Mutating a minibinder against methylthioadenosine phosphorylase

A lone phenylalanine sits among the loops of this site on S-methyl-5'-thioadenosine phosphorylase from Nitrosopumilus maritimus. A 78-residue minibinder lays its tail there and its helices along a nearby target helix. The structures and binding effects that follow are plausible, but they are predictions, not measurements.

Target: MEKDVEIGIFGGTGIYDSGLLEDAKEVDIDTPYGKPSDTITVGTFKGRKIAFLPRHGKKHTIPPHMINFKANIWAFKELGVTRIIAPSAVGSLKEELAPGHFVLPTQFLDFTKSRDGSFSEDGRVIHISVADPFCPELQSSITEVTDSLDMNIHKDCTYVCIEGPRFSTKAESKFYRTTGADIIGMTLVPECQLAREAQICYASISTVTDYDVWAEKPVTAKEVLETLSKNVEGTKKILTELIEKIPKDRSCSCAKALEEAEF

Starting binder: RRFTLSEALELLLEVAKDNGFDWDYDQIIRAVAKVARNRKNGDDDDDDFLTERDLVNLFFYLYYGGDDDDDFDFLFLR

The two are predicted to dock like this:
């Protein structure tokens, strides 16, 4: 298998203008950790080789706590991926982060419970740094794209990741607000940490769908659909421009994440 | 929350108009039929009503042009 894919995207090809994807094919990859969420679609856009992996499977049958994150990251590594872009839906824990808004988190809080969070195993101890868990170079590329599109993206935000698949209780939602977290989701952990261990640049593009359960604001069906319209249109615009914007060579430290981490 | 099929049709037409989507009445009817076929356990005694989840599925089915690829749900599920 050639290792020539540059960029991995969590999502199906519909999250992107698939009419522009050249030589698309599906690849079935087995990993030491089992199968990824689904087959991976690989193709070329404007000279860049990209892979798409729907995190929940193509039929959306995999709840967030059952995702095989290790297999997903491993499969991207096997394809040669050096950058991962991870769009995902989030709830807002702050009034100013409204449904339809885009968020670029720079930190996370891990409130998951039973997820297998490391490639480290008996006989091989890995202590990676996640003080700054996201790639600063990818974050700059994303903000340059959103600036050029005259789109707002909220920066310097903390993503609290919960186990799911249930939503929070009102008490839990209010408690998460007291931690300083800005957005809440179910899929960032351990995806982000595993990417770091694989020495792959990782950034999240979080799309706000709701105010979680703390706000107790009624939402009309039309408001729900308008939020979805904004989220899909905006995500598509960002990803379409971003692929060309990502530098061909990395200048960040992500490729060196393991150099002083293995004991 | 539950919606009649008529309410769902009106909402989807309005959303299409407001956002410039080129969905027509026949496309929306076909989408409703698709979502009805995909519902698990058709044992519900009131098959004339749609949930909010059904509306979300209808939106993405229409938005992606009737593609059966299910990855469109990721923008609504965390």

Each variant is built on the working design, the best so far, and compared with it. Mutated residues always belong to the binder.

1. Isoleucine goes in place of Glu14, tyrosine in place of Asp18 and leucine in place of Phe76. Both acids pair with target Lys222, and Phe76 touches target Leu228. This binder is predicted to be a far weaker hit. No reliable pose emerges, but losing both charge partners of the lysine may contribute.

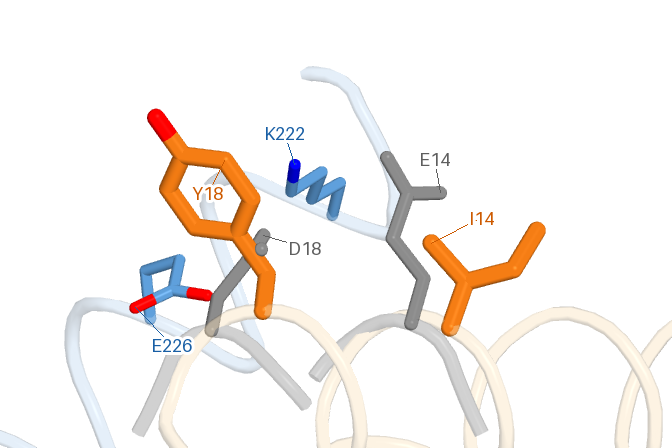
Tyr18 and Ile14, laid onto the earlier pose near target Lys222 and Glu226, with old side chains gray, new ones orange and target residues blue. Dashes in these pictures mark polar contacts in a single prediction; a bond that most other predictions lack is treated as absent in the text.

2. Leucine goes in place of Phe59, and glutamate in place of both Asp69 and Asp73. Phe59 covers target Leu225, Leu228, Ser229 and Val232, while the aspartates graze target Lys58 and rest on His60, respectively. Introducing these mutations sharply decreases predicted affinity. The pose is uncertain; leucine may be too small for that largely hydrophobic patch.

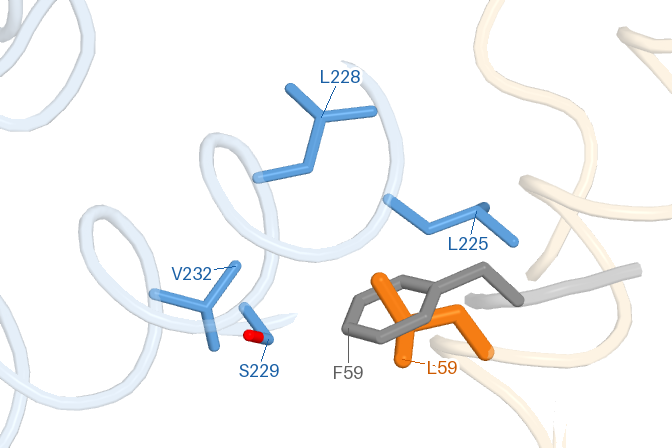
Leucine in place of Phe59, with target Leu225, Leu228, Ser229 and Val232.

3. Methionine goes in place of Leu55 and Leu77, and phenylalanine in place of Tyr61. Leu55 brushes target Ala221 and Leu225, Leu77 meets target His60, and Tyr61 has no lasting partner. Per the model, the combination probably lowers affinity greatly. It yields no dependable pose, and the modest original contacts do not explain the loss.

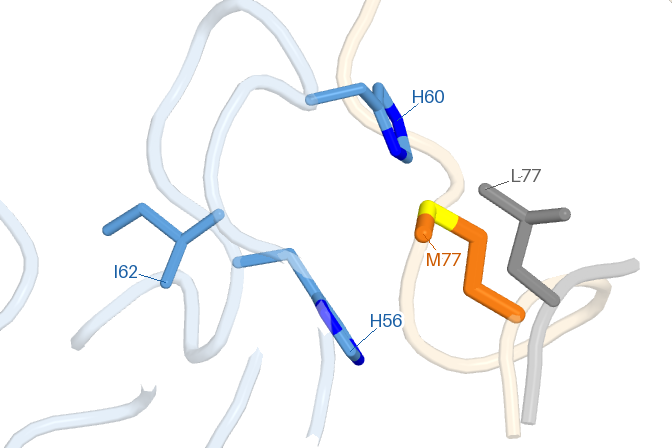
Methionine in place of Leu77, with target His56, His60 and Ile62.

4. Tyrosine goes in place of Asp73 and methionine in place of Leu77, both of which lean on target His60. Compared with the working design, the variant produces equivalent predicted binding and is set aside. Both newcomers keep that contact, suggesting that the histidine accepts varied neighbours.

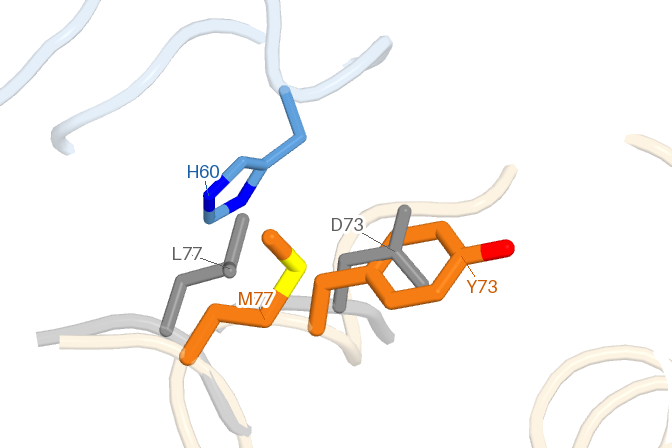
Tyr73 and Met77, with target His60.

5. Isoleucine goes in place of Glu14, which pairs with target Lys222, and methionine in place of Leu77, beside target His60. The pair makes predicted binding essentially no different. Met77 keeps its contact, and Ile14 lies against the lysine without a salt bridge. That bridge seems dispensable while binder Asp18 remains.

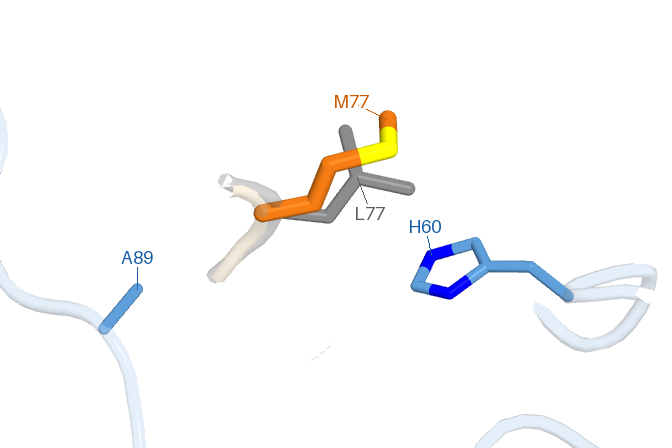
Methionine in place of Leu77, with target His60 and Ala89.

6. Methionine goes in place of Leu77, beside target His60, and tyrosine in place of Arg78. The arginine rests against target Val90, Phe167 and Met186 and forms salt bridges with Asp210 and Asp212. Modelled binding remains comparable. Tyr78 keeps much of the packing and hydrogen-bonds to target Asp210 and the Gly91 backbone, perhaps compensating for the lost charge.

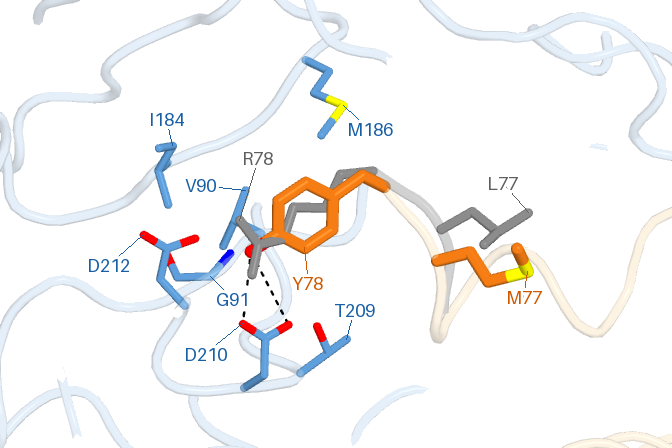
Tyr78 and Met77, with target residues including Val90, Gly91, Met186, Asp210 and Asp212.

7. Tyrosine goes in place of Arg1 and Phe59, and threonine in place of Asp73. Arg1 has no settled contact, Phe59 covers the target patch around Leu228, and Asp73 meets target His60. This binder is expected to be a much weaker hit. No trustworthy pose results, though a hydroxyl may sit poorly on that greasy patch.

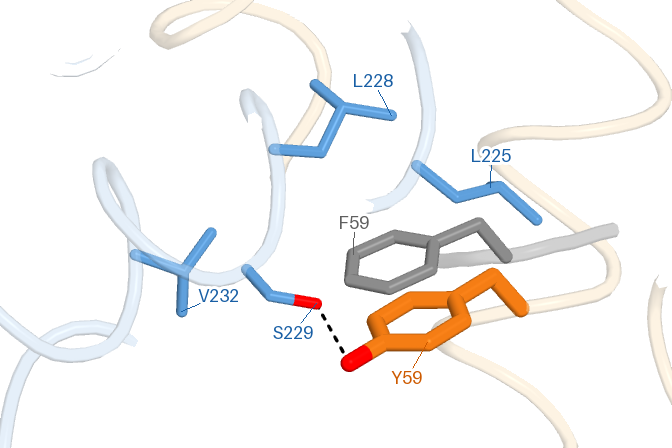
Tyrosine in place of Phe59, with target Leu225, Leu228, Ser229 and Val232.

8. Lysine goes in place of Phe21, which touches target Ser229, and histidine in place of Phe74, which touches target Ile15. Introducing them decreases computed affinity severely. The binder cannot be placed with confidence; trading hydrophobic rings for more polar groups could cost packing at either position.

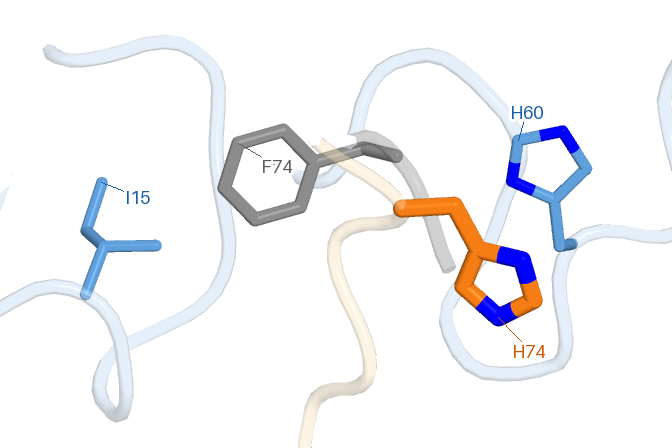
Histidine in place of Phe74, with target Ile15 and His60.

9. Tyrosine goes in place of Phe21, against target Ser229, and methionine in place of Leu77, against target His60. Per the model, this probably boosts affinity, and the variant becomes the working design. Tyr21 hydrogen-bonds to target Ser229 and Glu233, and binder Asn19 also bonds to the serine. Since Met77 brings no gain in earlier combinations, the likelier cause is tyrosine, which keeps the ring and adds a hydroxyl suited to these polar partners.

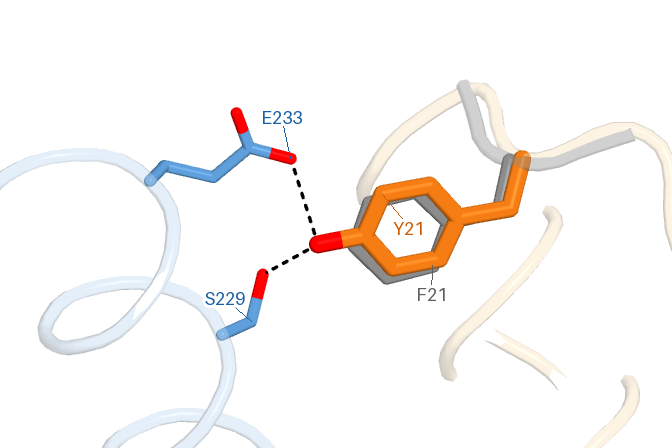
Tyrosine in place of Phe21, with target Ser229 and Glu233.

10. Tyrosine goes in place of Phe3, alanine in place of Leu11 and glutamate in place of Asp71. The old residues touch target Ala221, Lys222 and Lys58, respectively. The variant produces tighter predicted binding and becomes the working design. Tyr3 hydrogen-bonds to the target's Val219 backbone, Ala11 meets Ala221 and Lys222, and Glu71 has no regular partner. Binder Leu12, Val15 and Glu52 gain contacts, so the helices may seat more closely, but no mutation can be credited alone.

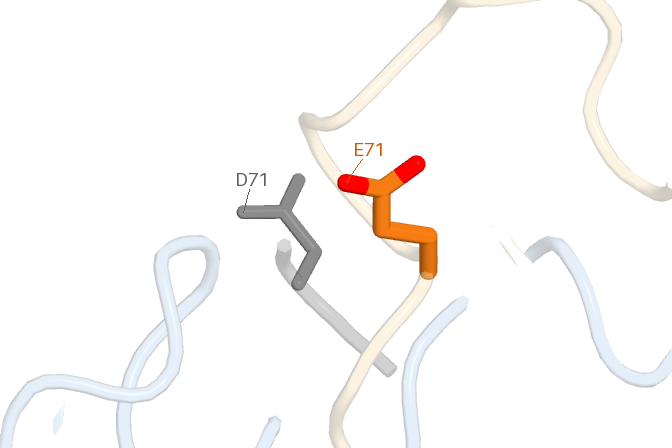
Glutamate in place of Asp71, with the old binder laid onto the new pose and no target residue close enough to draw.

11. Tryptophan goes in place of Leu12, methionine in place of Phe59 and glutamate in place of Asp73. Leu12 touches target Leu225, Phe59 spans Leu225 to Val232, and Asp73 now hydrogen-bonds to the backbone of target Arg55 and His56. Together they make predicted binding far weaker. Trp12 keeps its partner and Glu73 turns to target His60. Met59 misses Val232, and binder Phe60 and Tyr63 lose packing, suggesting a disturbed hydrophobic centre.

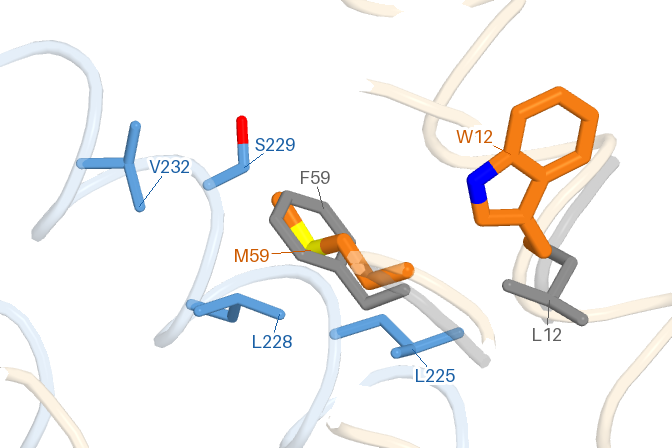
Met59 and Trp12, with target Leu225, Leu228, Ser229 and Val232.

12. Tyrosine goes in place of both Asp73, bonded to the target backbone, and Leu75, which rests on target Asn231 and Val232. Computed binding stays comparable, and the working design stands. The pose shifts: Tyr73 meets target Lys59, Tyr75 meets His60, and binder Asp18 loses its salt bridge. New packing by binder Phe76 may offset the losses.

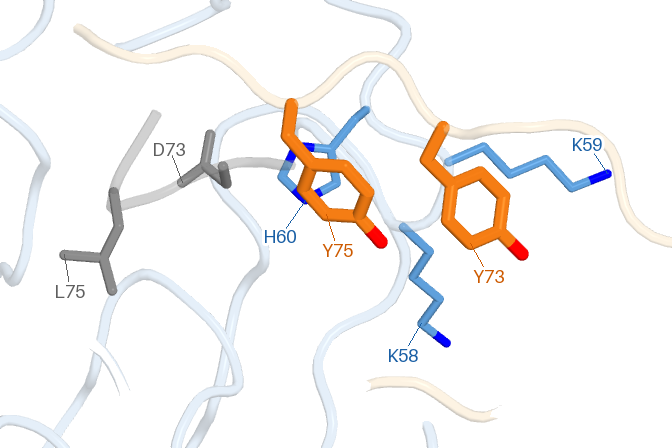
Tyr73 and Tyr75 near target Lys58, Lys59 and His60, with the old binder laid onto the new pose.

13. Methionine goes in place of Tyr3, aspartate in place of Phe59 and leucine in place of Met77. The old residues contact the target's Val219 backbone, Leu228 patch and His60, respectively. This binder is a far weaker predicted hit, with no credible pose. Burying a charge against leucines is the likeliest liability, though the Tyr3 hydroxyl is also gone.

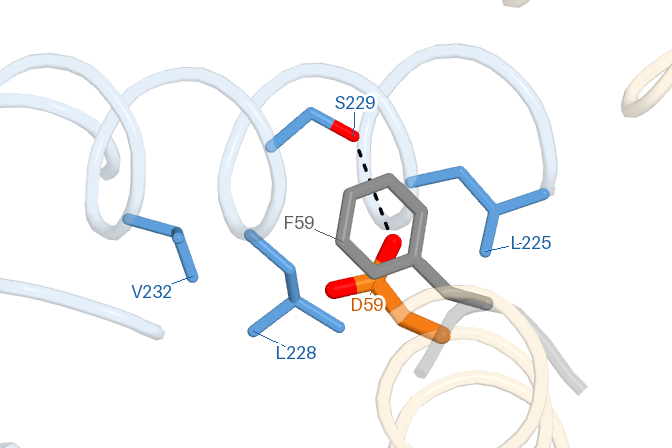
Aspartate in place of Phe59, with target Leu225, Leu228, Ser229 and Val232.

14. Leucine goes in place of Ala11 and Phe74, and glycine in place of Asp73. Ala11 touches target Ala221 and Lys222, Phe74 touches Ile15 and Thr235, and Asp73 bonds to the target backbone. Introducing these greatly decreases expected affinity. Gly73 only grazes target His60, and Leu74 moves to Arg55. Leu11 reaches target Leu225 while binder Tyr3 and Leu12 lose contacts, so its bulk may prop the first helix away.

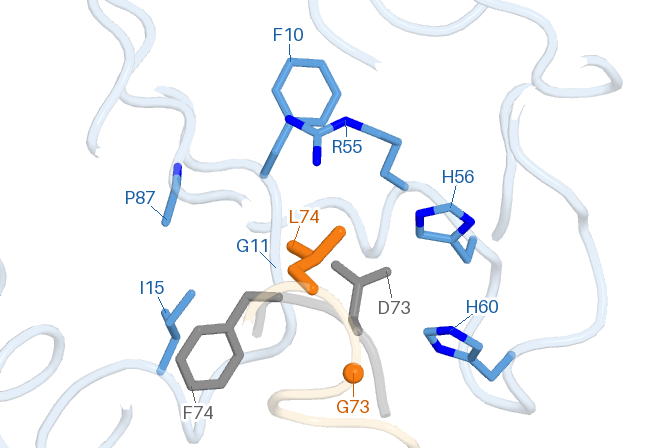
Leu74 and Gly73, with target residues including Ile15, Arg55, His56 and His60.

15. Aspartate goes in place of Glu7, proline in place of Leu55 and alanine in place of Val56. Glu7 skims target Ala221, Leu55 touches Ala221 and Val224, and Val56 touches Leu228. Per the model, affinity probably falls steeply. The pose is unresolved, but proline could distort the binder's third helix while alanine gives up packing.

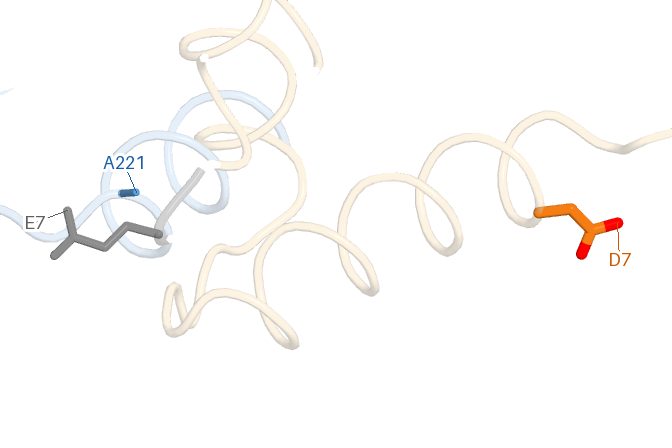
Aspartate in place of Glu7, laid onto the earlier pose near target Ala221.

16. Phenylalanine goes in place of Leu55, beside target Ala221 and Val224, and alanine in place of Tyr63, which covers target Val232 and hydrogen-bonds to Glu233 and Lys236. The variant produces much looser predicted binding. Ala63 loses its hold on the target. Phe55 reaches target Leu225 as binder Phe59 leaves it, so crowding may add to the loss.

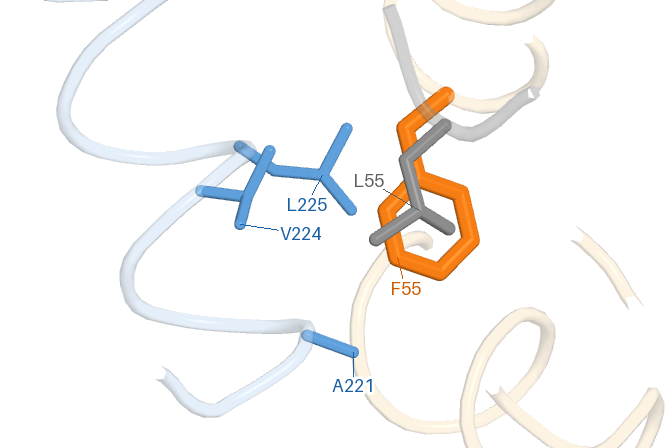
Phenylalanine in place of Leu55, with target Ala221, Val224 and Leu225.

17. Asparagine goes in place of Asp18, and leucine in place of Glu52 and Phe74. Asp18 pairs with target Lys222 but lies near the like-charged Glu226; Glu52 touches target Val224, and Phe74 touches Ile15 and Thr235. These make modelled binding little different, and none is kept. Leu52 stays on target Val224 and Leu74 moves to His60. Asn18 hydrogen-bonds to Glu226, and relieved repulsion may balance the lost salt bridge.

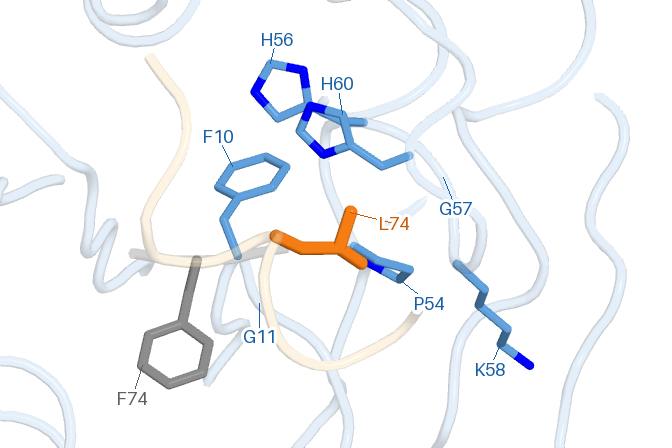
Leucine in place of Phe74, with target residues including Pro54, His56, Lys58 and His60.

The best design is variant 10, carrying Tyr3, Ala11, Tyr21, Glu71 and Met77. It is predicted to bind far better than the starting binder, with a confidently modelled interface.

Final binder: RRYTLSEALEALLEVAKDNGYDWDYDQIIRAVAKVARNRKNGDDDDDDFLTERDLVNLFFYLYYGGDDDDEFDFLFMR

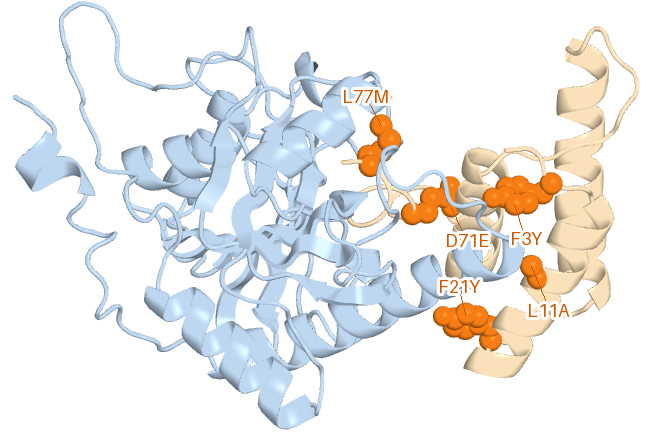
The final complex, with target pale blue, binder pale orange and side chains that differ from the start as orange spheres.

The predictions favor a hydrophobic centre against target Val224, Leu225, Leu228 and Val232, supplied by binder Leu55, Val56, Phe59 and Phe60. Around it they favor rings that also hydrogen-bond: binder Tyr21 toward target Ser229 and Glu233, Tyr63 toward Glu233 and Lys236, and possibly Tyr3 toward the Val219 backbone. A small residue seems to suit binder position 11, with an acid at 14 or 18 facing target Lys222.

The tail is more permissive. Binder position 77 accepts leucine or methionine beside target His60, and position 78 accepts arginine or tyrosine, both long enough to pack near target Phe167 and bond to Asp210. The predictions argue against replacing binder Phe59 or Leu55, trimming Tyr63, or removing both acids beside Lys222, although each warning comes from variants with several mutations.